Nanobody design against the UPF0102 protein DC042_14270

The surface covered by this nanobody centred on a strand near the C-terminus of DC042_14270, a UPF0102 protein from Bacteroidota, and took in the neighbouring loops and helices. It offered backbone groups free to hydrogen bond, several basic side chains, a glutamate and some hydrophobic patches. The structures and binding effects described here were computed, so they are plausible estimates rather than measurements.

Target sequence: MDERHELGQAGEQAAVDHLVSKGYVIIERNWRFGHKEIDIVARDRNDLVVVEVKSRNAPVLELPEQAVNRTKQRFLISAANAFVRYRRIPLEVRFDIIYVVYEKGQPRISHIRNAFYPIL

Starting nanobody: EVQLVESGGGVVQPGGSLRLSCAASGFNLSSAVMYWYRQAAGIERELIASIDFRGSTQYVDSVKGRFTISRDNSENTMYLQMNSLRAEDTGLYYCAALVDVDDDESEIYWGQGTLVTVSS

Predicted complex (target, then binder):
């Protein structure tokens, strides 16, 4: 059993719980677009929020480019555009990162809103 | 509301100097991680410098030794001193700020950009 895979699944659930506690409405989880997927699609008032979840065993301080590389950013932007077009959703799109940091087995959330600007 | 406003861009000859400013409002600059980005025509935006809340700085290799990031907490303003400018430094320069908005939430705010042109 791959501990990193199980850490990722537990981290995603912790991120969902955080979003719900903050009043977000979860729309989709693991939404497939091509051979990849968006971890979480949620609504925060008038925004459609695309969330990338990062699970860690230690606190991280990293530059925005280190958290989500440009290839992943291009994928997320393309997938979000397809999602809103296909579902005919009239919401503004926002891209967030949620770090789930485990310390003594307990998850701690670090939620970065508006983590990258979709300039293409 | 949070705002970041860049200024100080312009046309300068190779080998010249220019100082960019990023005026912040709606938060204390001293408690944020601040960034400078640049985007040349046809190229993806790149991070070039950062300064954290402790005053620790980081630079990419292409600007190290030529550019200096600094801040003036009394003016709530971040600066980028650019010396020994080269043609490849031409581009749109953005500031950005990572600001804590809650115990488990942070947000990145982006400026609009100021143009720097290095030409003979």
């Amino acid at each position: 059993m791959d501990e990193r895979h199980e850490l990722g699944q537990a981290g995603e659930q912790a991120a969902v719980d955080h979003l719900v506690s903050k009043g977000y409405v979860i729309i989709e989880r693991n939404w497939r677009f091509g051979h990849k997927e968006i971890d979480i699609v949620a609504r925060d008032r008038n925004d459609l929020v695309v969330v990338e979840v990062k699970s860690r065993n230690a606190p991280v301080l990293e530059l925005p480019e280190q958290a989500v590389n440009r290839t992943k950013q291009r994928f997320l932007i393309s997938a979000a555009n397809a999602f809103v077009r296909y579902r005919r959703i009239p919401l503004e799109v926002r891209f967030d990162i949620i770090y789930v940091v485990y310390e003594k087995g307990q998850p701690r959330i670090s939620h970065i809103r508006n983590a990258f600007y979709p300039i293409l | 509301e949070v705002q970041l406003v860049e200024s100080g861009g312009g046309v300068v000859q190779p080998g010249g100097s220019l100082r960019l400013s990023c005026a912040a409002s709606g938060f204390n600059l001293s408690s944020a991680v601040m960034y400078w980005y640049r985007q040349a025509a046809g190229i993806e935006r790149e991070l070039i410098a950062s300064i954290d809340f402790r005053g620790s700085t980081q630079y990419v290799d292409s600007v190290k030794g030529r550019f200096t990031i600094s801040r003036d907490n009394s003016e709530n303003t971040m600066y980028l001193q650019m010396n020994s400018l080269r043609a490849e430094d031409t581009g749109l320069y953005y500031c950005a700020a990572l600001v804590d908005v809650d115990d488990d939430e942070s947000e990145i705010y982006w400026g609009q950009g100021t143009l720097v042109t290095v030409s003979s």

Numbering runs sequentially along each chain and follows no antibody scheme. In the starting design, CDR3 residues Asp104, Ser106 and Ile108 paired their backbone with that of target His111 and Arg113. Binder Asp102 and Asp104 formed salt bridges with target Lys22, and binder Glu107 formed one with target Arg113. Tyr35 in CDR1 lay against target Leu63 and Pro64, while framework residues Tyr37, Glu44, Leu47 and Trp110 widened the footprint. Every change was made in the binder, and each variant was compared with the working design, the best one up to that point.

With Ser106→Leu/Glu107→Ala, predicted affinity fell sharply. Ser106 had paired with the target strand, and Glu107 had supplied a charge for target Arg113 that alanine could not. The variant had no reliable binding pose, and the two effects could not be separated.

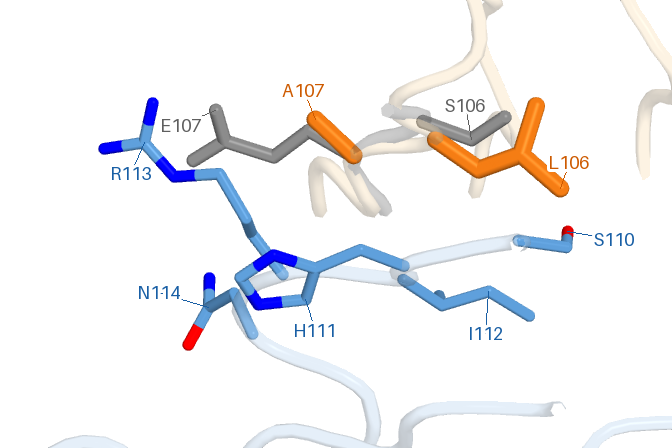
Ser106→Leu/Glu107→Ala is overlaid on the earlier pose, with old side chains in gray, new ones in orange and target Ser110 to Asn114 in blue. Throughout, dashed lines are the polar contacts of just the one model drawn; the description keeps to bonds found in a majority of the models.

Asp104→Met/Glu105→Trp was predicted to destabilize the complex severely. Both CDR3 acids had contacted target Lys22, and Glu105 had hydrogen bonded to target His111. Bulky, uncharged replacements may have suited this polar patch poorly, though no dependable pose emerged to confirm it.

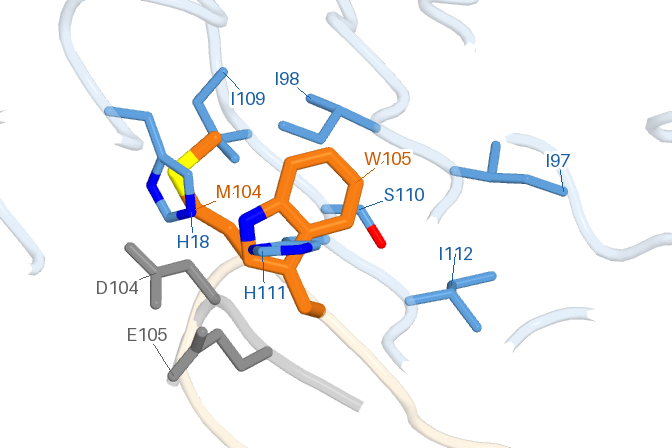
Asp104→Met/Glu105→Trp is overlaid on the earlier pose near target His18, Ile109 and His111.

Ser106→Ile alone sent computed binding far down. Serine had engaged target His111 and Arg113 through its backbone, which isoleucine could in principle also do. The variant could not be placed with confidence, and the old contacts did not explain the loss.

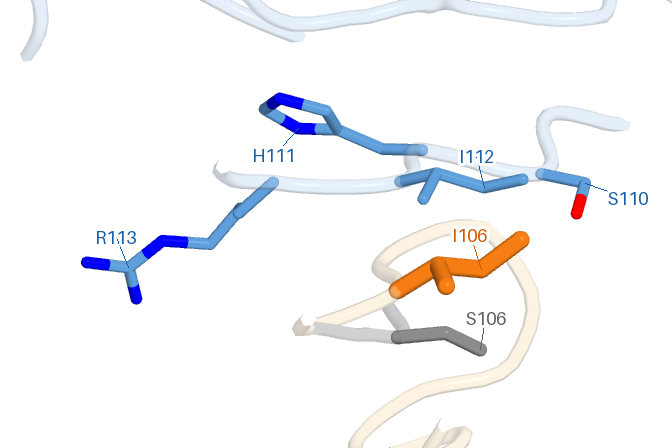
Ser106→Ile is overlaid on the earlier pose beside target Ser110 to Arg113.

The predicted effect of Ser50→Val/Glu105→His was strongly negative. Ser50 in CDR2 had only grazed target Leu63, whereas Glu105 had rested against target Lys22 and His111. Losing an acid beside the lysine was one possible cause, but the pose was uncertain and either change could have been responsible.

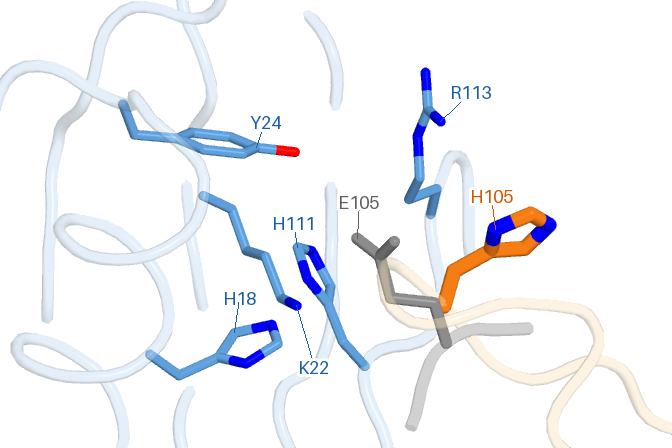
Glu105→His is shown with target Lys22, His111 and Arg113.

Asp100→Arg/Ser106→Ile was expected to enhance affinity, and it became the working design. Ile106 kept the backbone pairing and added packing against target Ile112. Binder Tyr94 reached target Tyr117, and binder Trp110 gained contacts with target Asn114 and Pro118, while binder Leu47 left target Leu63. Since Ser106→Ile alone had fared so poorly, Arg100 made the difference between those two variants, despite having no steady target contact. It may have altered the shape or charge balance of the very acidic CDR3.

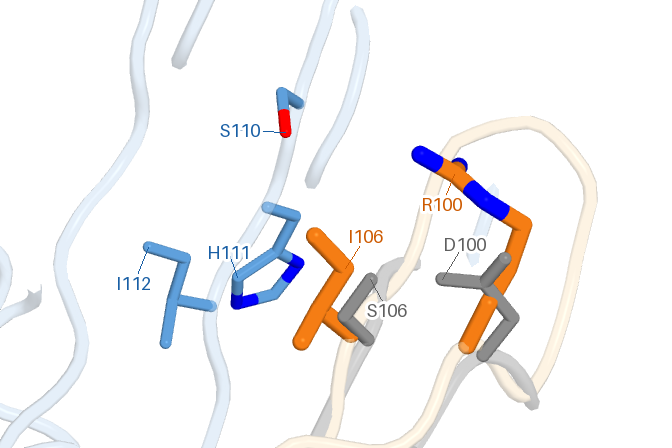
Asp100→Arg/Ser106→Ile is shown with target Ser110, His111 and Ile112.

Tyr35→Trp/Glu105→Ser lowered predicted affinity greatly. In the working design, Tyr35 had leaned on target Leu63 and Glu105 had formed a salt bridge with target Lys22. The larger ring or the missing charge might have been the cause, but there was no trustworthy pose to distinguish them.

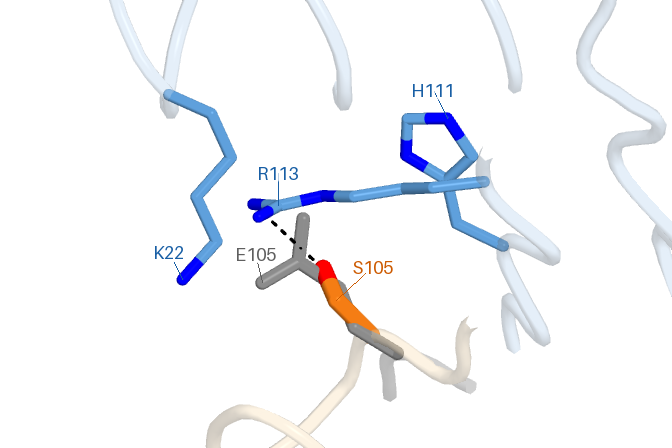
Glu105→Ser is shown with target Lys22, His111 and Arg113.

Tyr35→Arg was predicted to stabilize the complex and was carried forward. Tyrosine's packing against target Leu63 gave way to glancing contact with target Leu63, Pro64 and Glu65, and binder Asp104 lost touch with target His18. The contacts did not account for the gain. Attraction to the nearby Glu65 was a reasonable inference, although no salt bridge appeared.

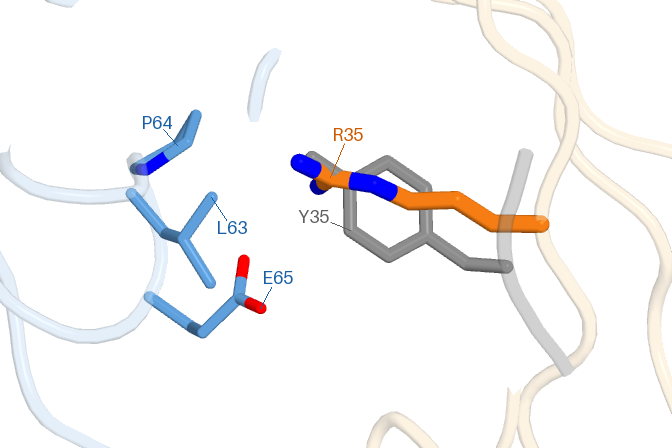
Tyr35→Arg is shown beside target Leu63, Pro64 and Glu65.

Computed binding went down steeply with Glu105→Asn/Ile106→Trp. Asparagine could not preserve the salt bridge from Glu105 to target Lys22, and tryptophan may have been too large where Ile106 had met target Ile112. Both ideas remained tentative because the binder found no convincing placement.

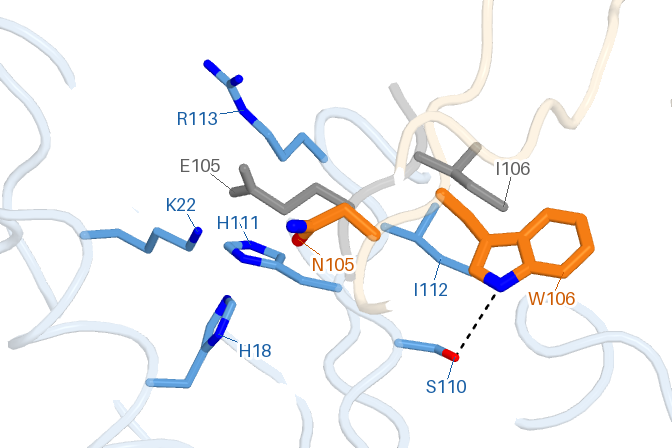
Glu105→Asn/Ile106→Trp is shown with target Lys22 and Ser110 to Arg113.

Asp104→Asn/Ile108→Asp was expected to reduce affinity drastically. The pair removed a charge that had engaged target Lys22 and put a carboxylate where Ile108 had touched target Ile112. Burying charge against a hydrophobic side chain is usually costly, but without a reliable pose neither change could be singled out.

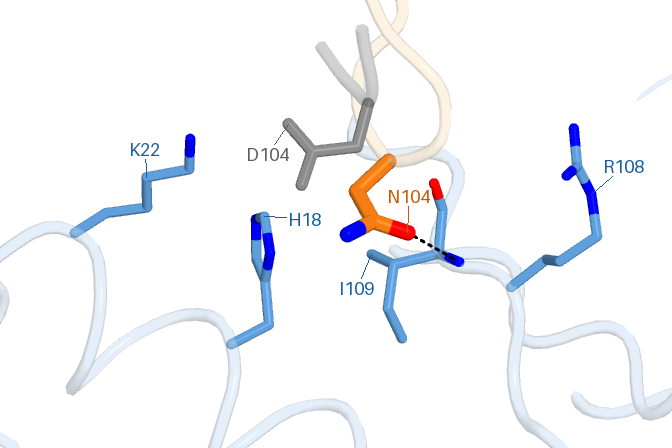
Asp104→Asn is shown near target His18, Lys22 and Ile109.

The reversion Ile106→Ser had a negative predicted effect. Backbone pairing survived, but packing against target Ile112 disappeared, as did the contact between binder Tyr94 and target Tyr117. With Arg100 and Arg35 present, isoleucine was therefore preferred to serine, the opposite of the result in the starting design.

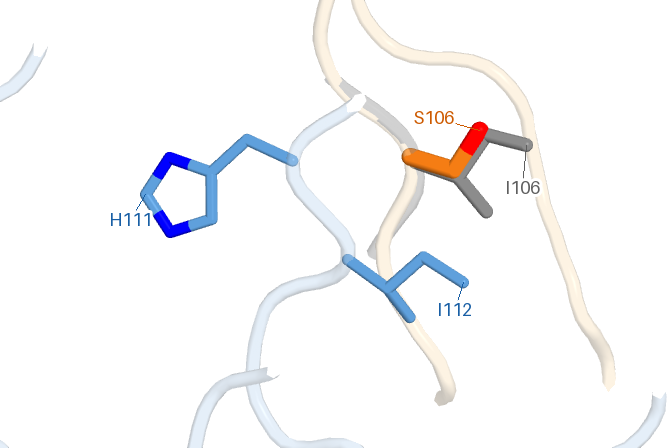
Ile106→Ser is shown beside target His111 and Ile112.

Predicted affinity fell with Asp104→Tyr/Ile106→Thr. Both positions kept their backbone hydrogen bonds, Tyr104 still touched target Ile109, and Thr106 still touched target Ile112. The clearest loss was the salt bridge to target Lys22, although the more polar threonine may also have contributed.

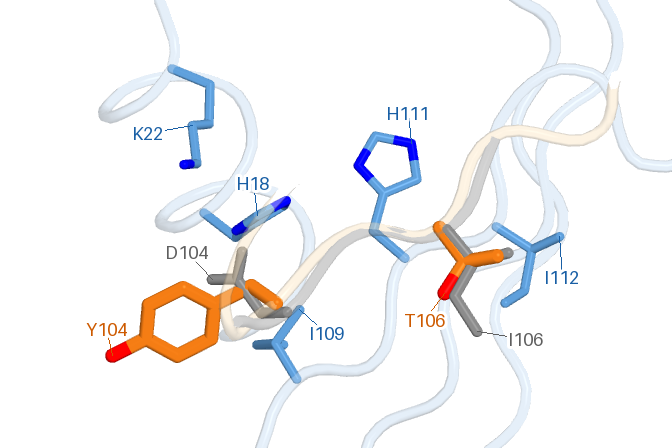
Asp104→Tyr/Ile106→Thr is shown with target Lys22, Ile109 and Ile112.

Arg35→Lys/Ile108→Val left computed binding about the same and was not adopted. Lys35 formed a salt bridge with target Glu65, which arginine had only brushed. The shorter Val108 held its backbone hydrogen bonds but no longer reached target Ile112. A gain and a loss may have cancelled, or both may have been small.

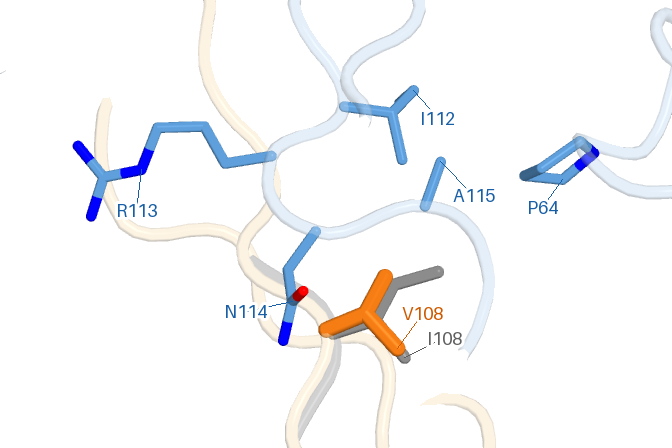
Ile108→Val is shown with target Pro64 and Ile112 to Ala115.

For Asp102→Trp/Glu105→Tyr, the predicted effect was heavily negative. Both acids had formed salt bridges with target Lys22, and aromatic rings could not reproduce them. No settled pose resulted, leaving lost charge pairing and added bulk as possible explanations.

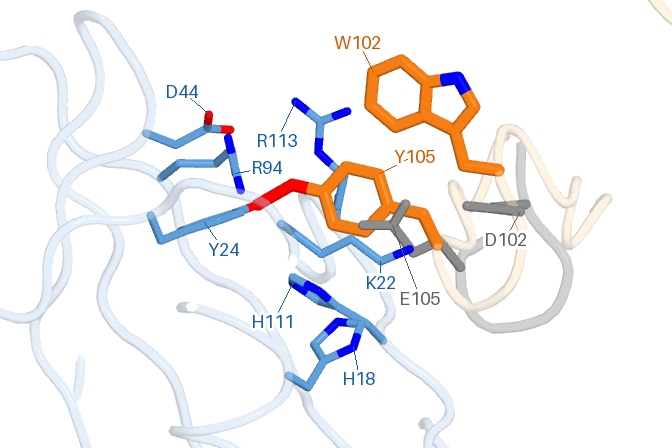
Asp102→Trp/Glu105→Tyr is shown near target Lys22, Tyr24, His111 and Arg113.

Asp104→Ile was predicted to destabilize the complex. The backbone bond to target His111 remained, but the side chain lost its salt bridge to target Lys22 and its contact with target Ile109. Binder Glu105 also lost its bridge to that lysine. This single change suggested that the aspartate side chain mattered in its own right.

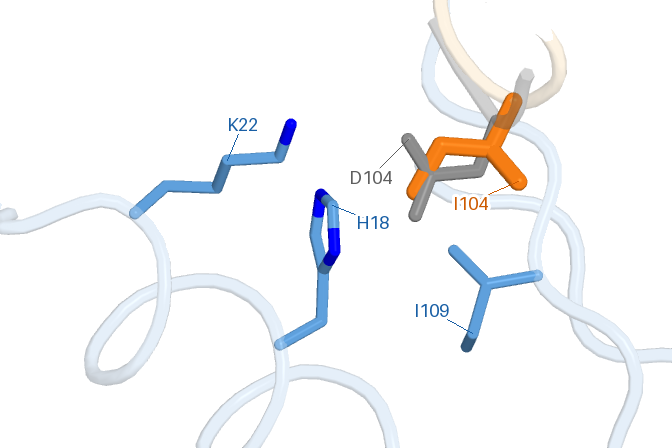
Asp104→Ile is shown with target His18, Lys22 and Ile109.

With Ile106→Asn, computed binding went down. Like serine, asparagine preserved the pairing with target His111 and Arg113 while giving up contact with target Ile112. A medium-sized hydrophobic side chain seemed to suit this position better than a polar one in this background.

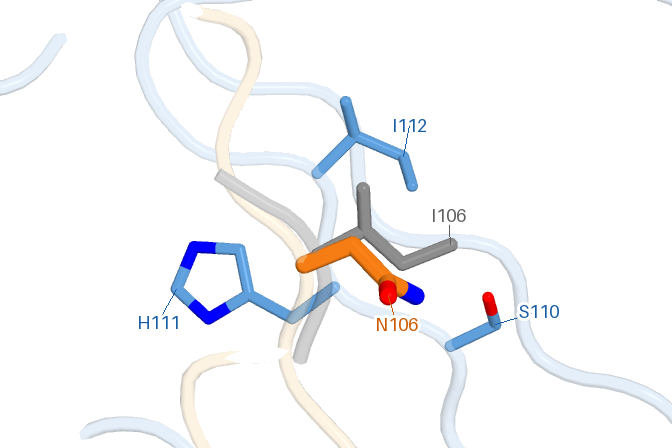
Ile106→Asn is shown beside target Ser110, His111 and Ile112.

Arg35→Leu was expected to reduce affinity greatly. Leucine restored packing against target Leu63 and other contacts appeared elsewhere, although binder Glu105 lost its hydrogen bond to target His111. The contacts explained little of so large a drop. Taken with the other variants at position 35, it suggested that positive charge near target Glu65 mattered more than covering Leu63.

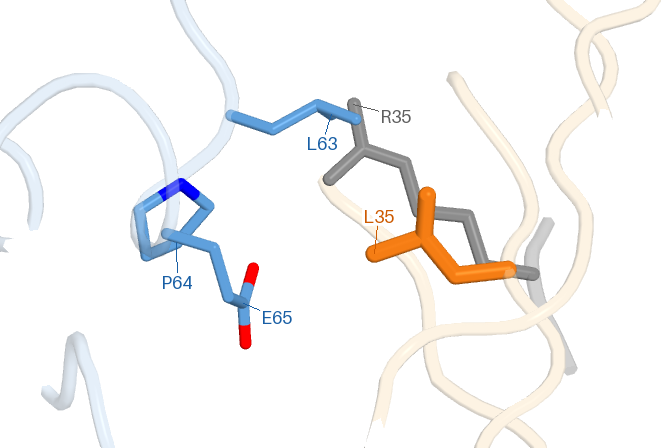
Arg35→Leu is shown beside target Leu63, Pro64 and Glu65.

Predicted affinity rose with Glu105→Thr/Glu107→His, and both changes were kept. Thr105 still lay against target His111 and Arg113, but gave up the salt bridge to target Lys22 and the hydrogen bond to His111. His107 replaced the salt bridge to Arg113 with a hydrogen bond and also touched target Asn114, while binder Ile106 lost its packing against target Ile112. A less acidic loop or a better local fit may have outweighed these losses, but neither change was tested alone.

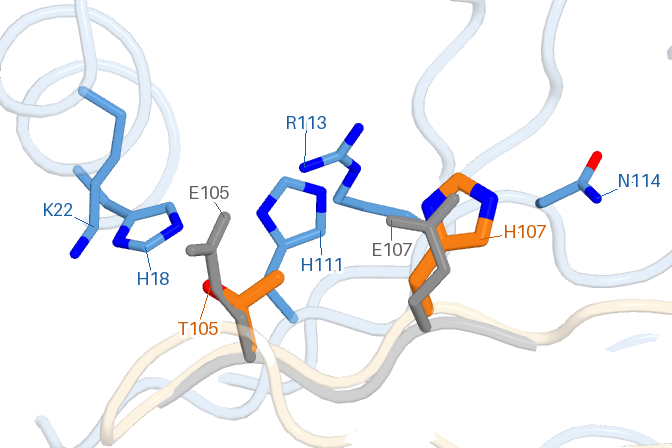
Glu105→Thr/Glu107→His is shown with target Lys22, His111, Arg113 and Asn114.

The best design overall carried Tyr35→Arg/Asp100→Arg/Glu105→Thr/Ser106→Ile/Glu107→His. Its predicted binding was far better than that of the starting design, and its interface was modelled with confidence.

Final nanobody: EVQLVESGGGVVQPGGSLRLSCAASGFNLSSAVMRWYRQAAGIERELIASIDFRGSTQYVDSVKGRFTISRDNSENTMYLQMNSLRAEDTGLYYCAALVRVDDDTIHIYWGQGTLVTVSS

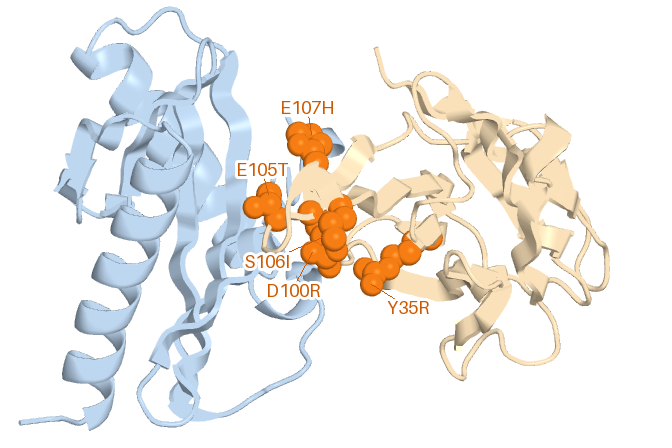
The whole final complex is shown with the target in pale blue, the binder in pale orange and the side chains that differ from the start as orange spheres.

The predictions favored a binder whose CDR3 backbone, at positions 104, 106 and 108, paired with target His111 and Arg113, with Asp102 and Asp104 facing target Lys22. Every variant that replaced Asp104 lost predicted affinity, whereas Asp102 was changed only as part of a pair. Isoleucine was preferred at 106, but only in designs that also carried Arg100. Position 108 appeared to suit an aliphatic side chain near target Ile112, and position 35 a positive charge near target Glu65. Positions 105 and 107 did not need to be acidic, since threonine and histidine together did better. Binder Tyr37, Glu44, Leu47 and Trp110 completed the interface at target Glu65, Arg70, Leu63 and Tyr117 respectively, and were never varied.

The predictions disfavored leucine at binder position 35 and, once Arg100 was present, serine or asparagine at 106. On the weaker evidence of paired changes, they also argued against an acid at 108 and against tryptophan or tyrosine at 102 and at 104 to 106.